Designing a minibinder against a DUF3846 domain

A protein surface built largely from beta strands poses a mixed chemical problem. Its nonpolar side chains lie among charged groups and backbone atoms that hydrogen-bond with water, so a binder has to cover the first kind without stranding the second. The target here is a DUF3846 domain-containing protein from Bacillales, and its partner is a minibinder of 90 residues.

Target sequence: MNVYAINFNTKTFKIEADVHEIEYNNLDEQYEKLVELLNAEGLDVIDYNDDIAILVDDRGFEKKNNPVFEVKTEDNISCQLAGKLLFVRNIYNEESTDFGSITPQDVFHLKNNLLIALTGVLENTL

Starting binder: MKTLEELLEFLKSNHKTTERKVKIDGKDVTLYIVQHGELQFTLIVFEDTKDARNNNYGGPPLENLTLKELIDKINKGERFRELEEFRKRR

Predicted starting complex, target first:
């Protein structure tokens, strides 16, 4: 599947936005590959709209040097999210909602409509 | 407009601006989070060199600008025109 990723590179001080391809044989492997791509141990899901989900480290605010982004959903709900962001498609099945490939049309839509800003970088709060 | 100080005065005079001092990869940095309507962009200022970068918002085609590039765009009236065009597309 294709995944659109947005991150802040703390070495170059640049926003990076790239499409990554991952391969998997089942949903457990898909989850492992998504979490690995996040450099995380688990993930949270925030819907950008009905068709596009944002995946983020579920412990992102606990990690030093993670970027903090303010993101607005298509319905203008503001979220603070910490770490790399992954954009994937929501696939609606009778029994479940699964993750699918982000499309070139979805990436074009996000490039022209997504409201995102770097609002911080996490330091040791202790 | 030619200097970081002139740019910061211009941005603070025309926009709500939030400052956040952070350390990134051992460097002391100030983030200036600038509001333009519902849009936000971030100016990253390196405190040691007083160099800066602008990180775009709302997608990557207006990406990471240097201080000189940002100042040149603002002087030509291009930066805020681009932001208005983006805002209107939503």
């Amino acid at each position: 599947m294709n995944v659109y990723a947005i991150n802040f590179n703390t070495k170059t001080f640049k926003i990076e936005a790239d499409v990554h391809e991952i391969e998997y044989n089942n949903l457990d492997e898909q989850y492992e590959k998504l979490v690995e791509l996040l450099n995380a141990e688990g993930l949270d899901v925030i819907d950008y709209n009905d068709d596009i989900a944002i995946l983020v480290d579920d412990r992102g605010f606990e990690k030093k040097n993670n970027p903090v982004f303010e993101v607005k959903t298509e319905d203008n709900i503001s979220c603070q999210l910490a770490g790399k962001l992954l954009f994937v498609r929501n696939i609606y099945n009778e029994e479940s909602t699964d993750f699918g490939s982000i499309t070139p049309q979805d990436v074009f839509h996000l490039k022209n409509n997504l409201l995102i800003a770097l609002t911080g970088v996490l330091e040791n709060t202790l | 407009m030619k200097t970081l100080e002139e740019l910061l005065e211009f941005l603070k005079s025309n926009h709500k601006t939030t400052e956040r001092k952070v350390k990134i990869d051992g460097k002391d940095v100030t983030l200036y989070i600038v509001q333009h309507g519902e849009l936000q962009f971030t100016l990253i200022v390196f405190e040691d060199t007083k160099d800066a970068r602008n990180n775009n918002y709302g997608g990557p085609p207006l990406e990471n600008l240097t201080l000189k590039e940002l100042i040149d765009k603002i002087n030509k009236g291009e930066r805020f025109r681009e932001l208005e065009e983006f805002r209107k597309r939503r």

All structures and changes in binding described here are computed, and none has been checked by experiment. Each mutant is made from the best design so far and compared with it, and its replacements are carried forward only if it comes out ahead.

We begin with F46I, in the binder's third strand, where the phenylalanine rests against target F13. In the prediction, this replacement greatly weakens binding to the target. No reliable bound arrangement emerges, so there are no new contacts to inspect. A shorter, branched side chain probably cannot reproduce the fit between two aromatic rings.

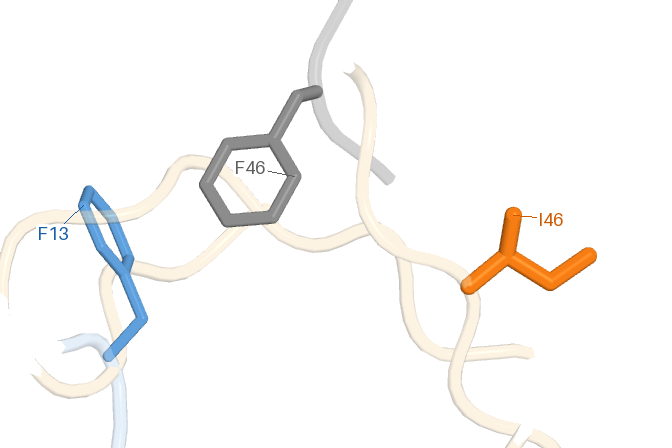
Binder F46I beside target F13, with the old side chain gray, the new one orange and target residues blue. Dashes in these pictures mark polar contacts in a single prediction; the text counts only contacts that most of the models share.

V22M and L39I come as a pair. Binder V22, in the first strand, only grazes target V121 and E123, while binder L39, in the third, lies against target L115. The double change seems to help predicted binding, and both replacements enter the best design so far. M22 now covers target G120 and V121, whereas I39 hardly reaches L115. Elsewhere, binder I44 picks up target F13, binder Y57 meets and hydrogen-bonds to target Y4, and binder L31 eases off target G120. Methionine's longer reach is a plausible cause, but neither replacement is tested alone.

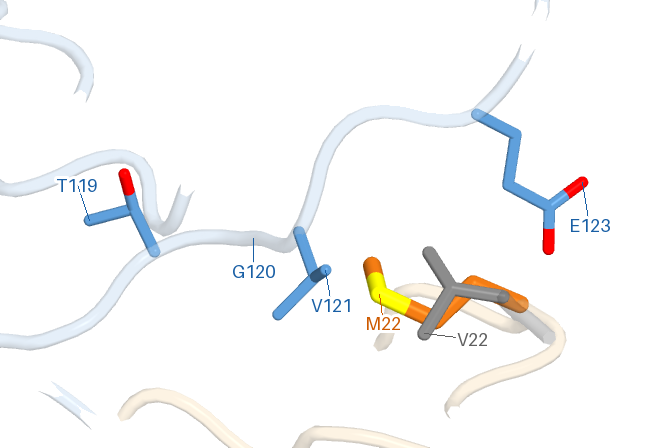
Binder V22M with target T119, G120, V121 and E123.

Now take L31Q, in the second strand, with G58K, in a loop. Binder L31 lightly touches target T119 and G120, and binder G58 brushes target K111 and L114. According to the prediction, the pair makes the binder far worse at holding the target. The complex cannot be placed with confidence. Leucine may support the binder's sheet, or the loop may need glycine's small size and flexibility; this mutant cannot separate the two ideas.

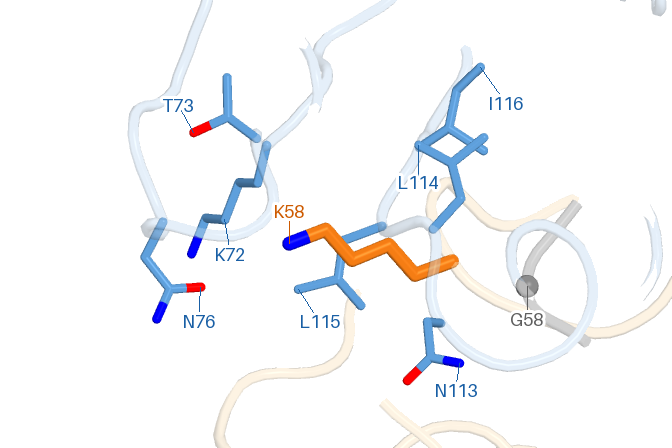
Binder G58K near target residues including N113, L114, L115 and I116.

E38Q and R90F alter two loop positions. Binder E38 lies against target L115, and binder R90 contacts target N113 and L115, with hydrogen bonds to N76 and the N113 backbone. The mutant is predicted to be on par with the best design so far. Q38 hydrogen-bonds to target N76 and makes a backbone hydrogen bond with target K72, while F90 only skims N113 and L115, and binder Y57 leaves target K111. Gains and losses may cancel.

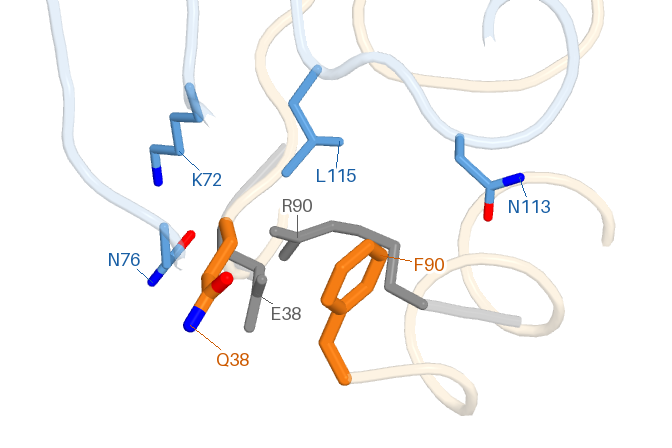
Binder E38Q and R90F with target K72, N76, N113 and L115.

I33L changes a second-strand residue that sits against target T119. In the model, this replacement leaves binding about as it is. Leucine keeps the contact, and binder Q40 settles onto target A117. The exact branching of this side chain appears to matter little.

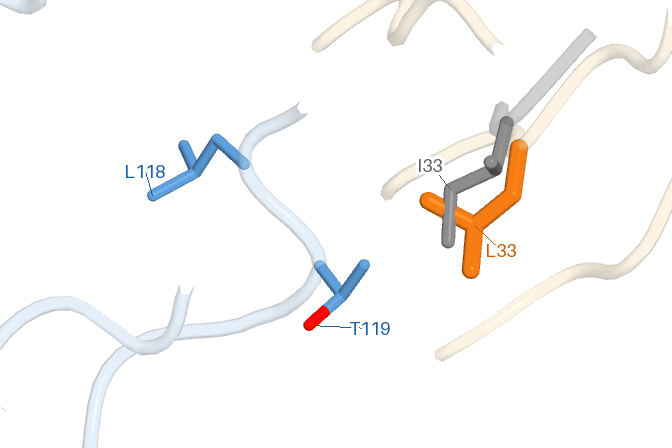
Binder I33L beside target L118 and T119.

I24M falls in the first strand, where isoleucine nestles among target T10, F13 and V121. The change seems to hurt predicted binding badly. No dependable complex is found. Compact, beta-branched isoleucine favors strands and probably fits this hollow in a way that long, flexible methionine does not.

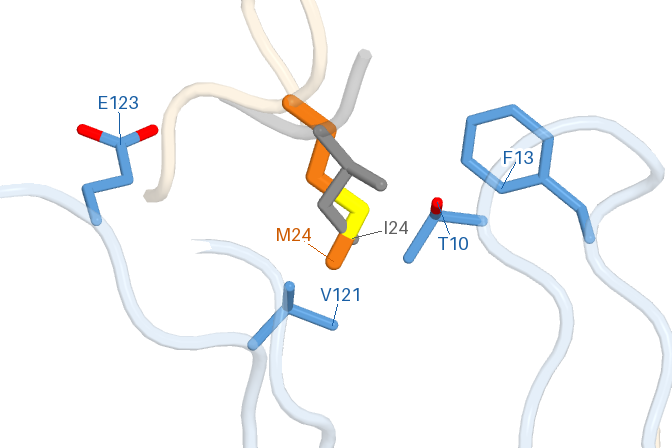
Binder I24M with target T10, F13, V121 and E123.

N64Y replaces a loop asparagine that touches target K14 and I15 and hydrogen-bonds to the I15 backbone. According to the prediction, the binder is no better or worse at holding the target. Tyrosine bonds instead to the backbone of target T12 and F13 and leans on F13 and K14, while binder Y57 loses target K111. One backbone attachment apparently substitutes for another.

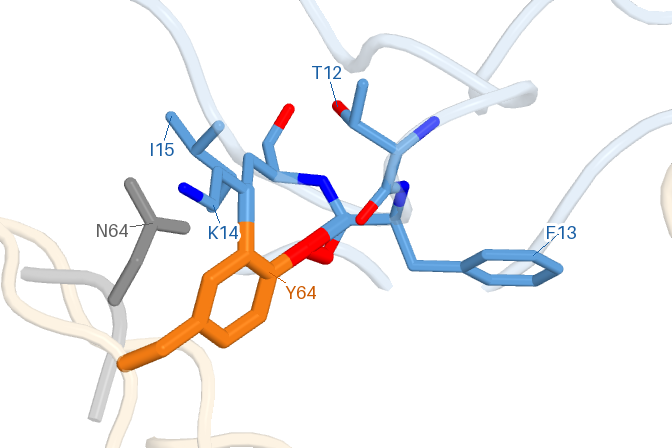
Binder N64Y with target T12, F13, K14 and I15.

Consider L31Y together with Y57E. Binder L31 just reaches target T119 and G120, while binder Y57, in a loop, hydrogen-bonds to target Y4 and spreads over Y4, I6, A17, K111, L114 and I116. The expected result is a far poorer binder than the best design so far. It has no convincing bound structure. Putting a carboxylate on that largely nonpolar patch is probably costly, although the bulkier ring at binder position 31 may share the blame.

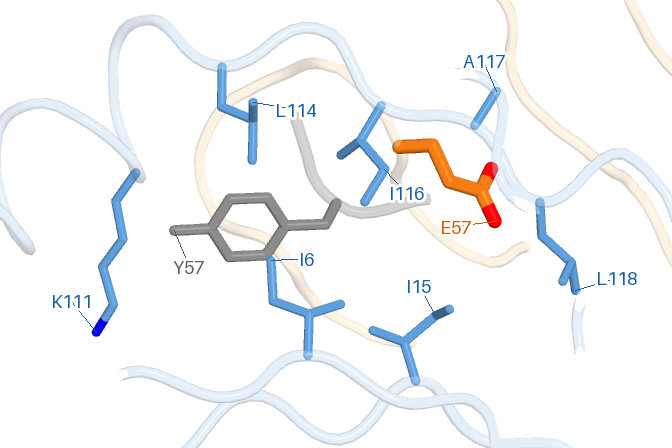
Binder Y57E among target residues including I6, K111, L114 and I116.

F46R returns to the binder ring that meets target F13. In the calculation, this replacement sharply weakens binding. The binder's position on the target becomes uncertain. Arginine has ample length, but its charged tip is presumably a poor substitute for a nonpolar ring here.

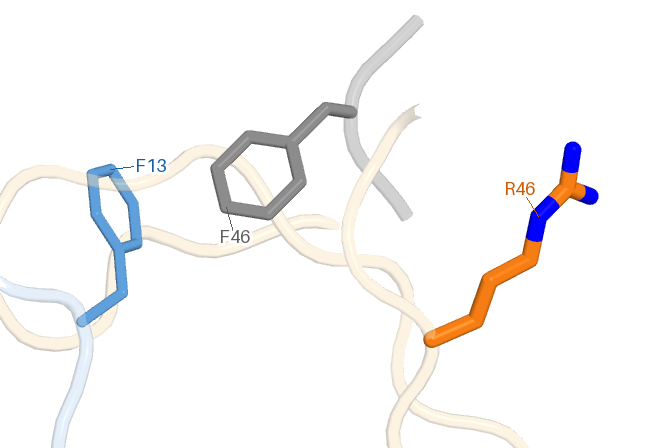
Binder F46R beside target F13.

D25E lengthens a loop residue that rests on target K11 and forms a salt bridge with it. The change seems to do little to predicted binding. Glutamate touches and hydrogen-bonds to target T10 instead, and binder L31 regains target G120. The salt bridge thus looks replaceable.

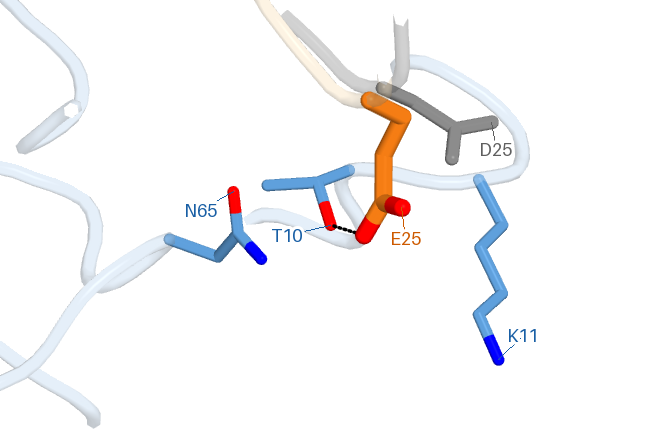
Binder D25E with target T10, K11 and N65.

Next, I33L is combined with F46Y, at binder positions that contact target T119 and F13 respectively. According to the prediction, the mutant is much worse at holding the target. No trustworthy arrangement of the two chains appears. Since I33L alone is neutral, suspicion falls on F46Y. Tyrosine keeps the ring, so its hydroxyl may lack either room or a hydrogen-bond partner.

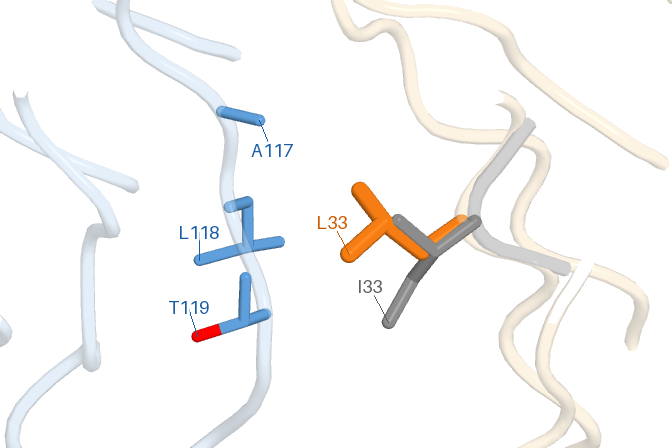
Binder I33L with target A117, L118 and T119.

D25S removes the binder charge that pairs with target K11. This mutant is expected to bind about as well as the best design so far. Serine hydrogen-bonds to the backbone of target T10. Salt bridges exposed to water often contribute little, which may be the case here.

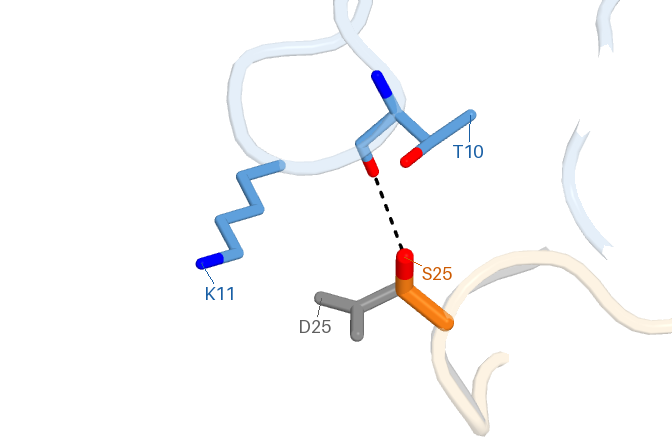
Binder D25S beside target T10 and K11.

I33N puts a polar amide where isoleucine meets target T119. The replacement leaves modelled binding essentially unchanged. Asparagine hydrogen-bonds to the backbone of target L118, binder L31 and Q40 gain contact with target T119 and A117 respectively, and binder Y57 stops resting on target Y4. The new hydrogen bond may repay the lost nonpolar contact.

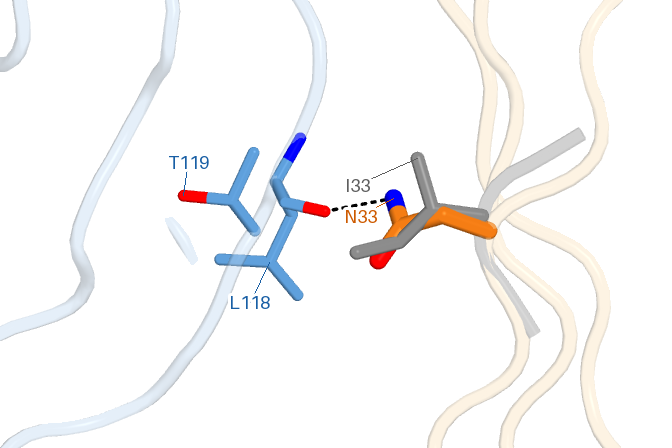
Binder I33N beside target L118 and T119.

F86L lies in the third helix, where phenylalanine covers target N112, N113 and L115. The change seems to help in the prediction, and it joins the best design so far. Leucine retains only L115, but binder P60 gains target N112, binder R89 hydrogen-bonds to the N112 backbone, and binder L62 reaches target I6. Binder Y57 gives up target Y4 and I6. The smaller side chain may let nearby parts of the binder settle more favorably.

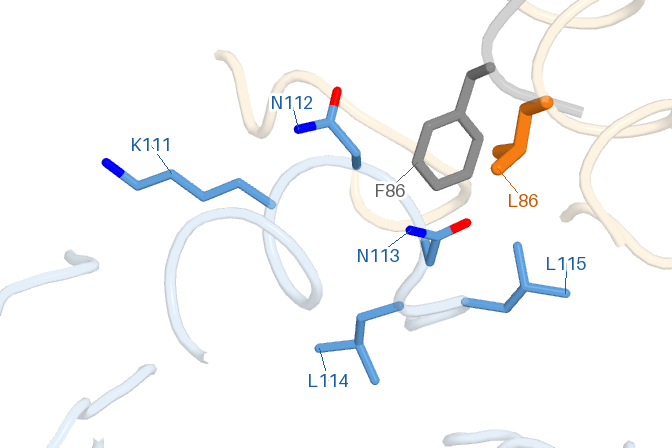
Binder F86L with target K111 through L115.

E38M replaces a loop glutamate that now forms a salt bridge with target K72. According to the prediction, the binder holds the target about as well as before. Methionine lies against target N76, so this charge pair also appears exchangeable for another kind of contact.

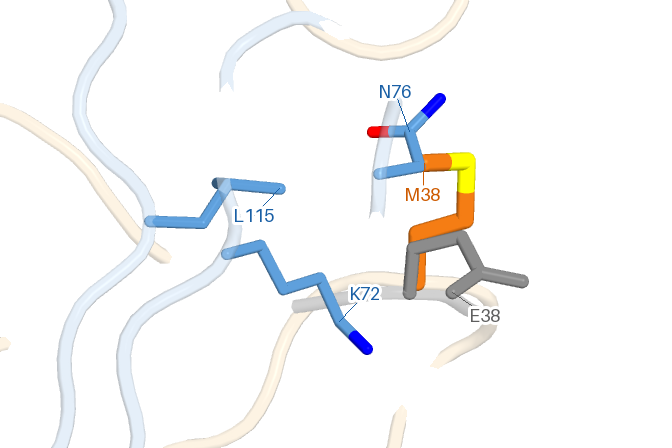
Binder E38M with target K72, N76 and L115.

N54A trims a loop residue that has no lasting contact with the target. The mutant is predicted to be a better binder and becomes the best design so far. Alanine makes no lasting contact either. In the binder's third helix, L83 meets target N76 and R87 hydrogen-bonds to the backbone of target T73 and E74. Binder L86 loosens from target L115, and binder R89 and R90 lose their hydrogen bonds to target N112 and N76. The effect is presumably indirect, and the contacts do not reveal how it arises.

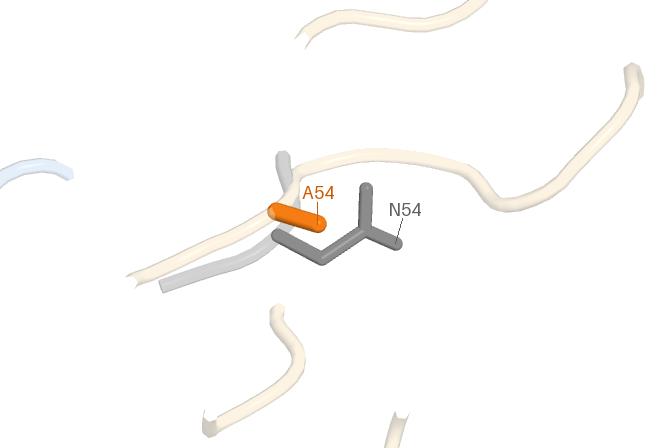
Binder N54A, with no target residue near enough to be drawn.

I33H brings a ring to the strand position beside target T119. In the model, this replacement weakens binding. Histidine still touches T119 and hydrogen-bonds to its backbone, but binder M22 loses target G120, and binder L83 and R87 lose target N76 and T73. Given that leucine and asparagine are tolerated in an earlier design, the ring's bulk is a likelier problem than its polarity.

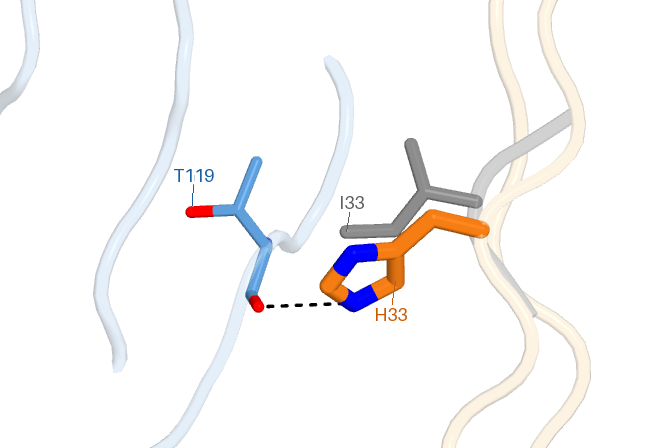
Binder I33H beside target T119.

D25A is paired with L86E. Binder D25 makes the salt bridge to target K11, and binder L86 now only brushes target N112, N113 and L115. The combination seems to hurt predicted binding. A25 touches target T10, and E86 finds no stable partner. Binder N55 gains a hydrogen bond to the backbone of target F13, but binder I39, L83 and R87 lose target L115, N76 and T73 respectively. The new charge may unsettle the helix, though alanine also lacks the hydrogen bonding that glutamate and serine offer at position 25.

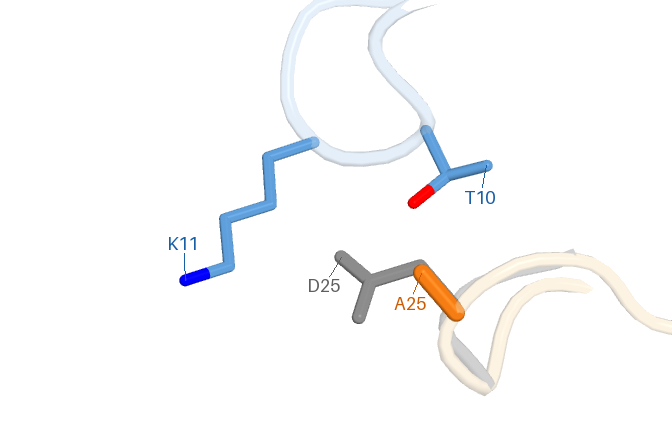
Binder D25A beside target T10 and K11.

L31V shortens the second-strand leucine that skims target T119 and G120. The prediction is a poorer binder than the best design so far. Valine keeps no consistent hold on the target, binder M22 loses target V121, and binder L83 and R87 again lose target N76 and T73. Leucine may brace its neighbors, an idea consistent with both double mutants that alter it.

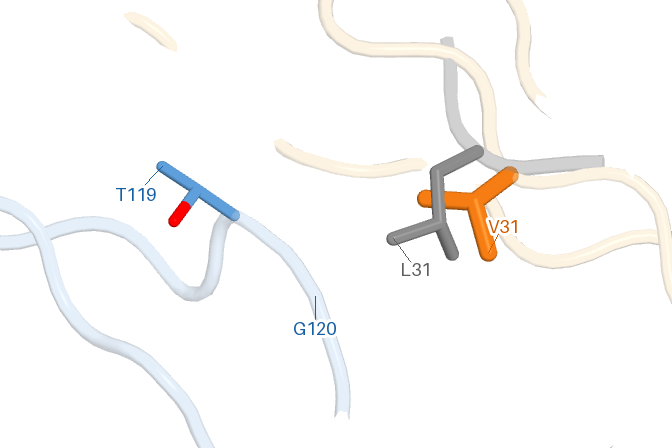
Binder L31V beside target T119 and G120.

The best design overall carries V22M, L39I, N54A and F86L. It is predicted to bind far better than the starting binder, and its interface is modelled with confidence.

Final binder: MKTLEELLEFLKSNHKTTERKMKIDGKDVTLYIVQHGEIQFTLIVFEDTKDARANNYGGPPLENLTLKELIDKINKGERFRELEELRKRR

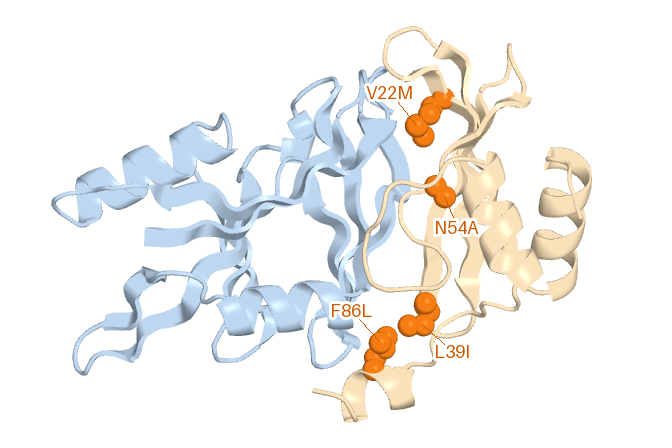
The whole final complex, with the target pale blue, the binder pale orange and the side chains that differ from the start as orange spheres.

What, then, does this target want? The predictions favor a closely fitted nonpolar cluster around target F13, with phenylalanine at binder position 46 and isoleucine at 24, accompanied by I44. Near target T119 to V121, they favor leucine at binder position 31, a medium-sized side chain without a ring at 33, and methionine at 22, whose benefit is seen only together with I39. Binder R20, T42, N64 and R87 add hydrogen bonds to the target's backbone, though of these only N64 is varied. Leucine is preferred to phenylalanine at binder position 86, and alanine to asparagine at 54, while the salt bridges from 25 and 38 can be traded for other contacts.

The predictions argue against reshaping binder positions 24 and 46, shortening 31 or placing histidine at 33. Less certainly, because the evidence comes from double mutants, they also argue against introducing charge at 57, 58 or 86.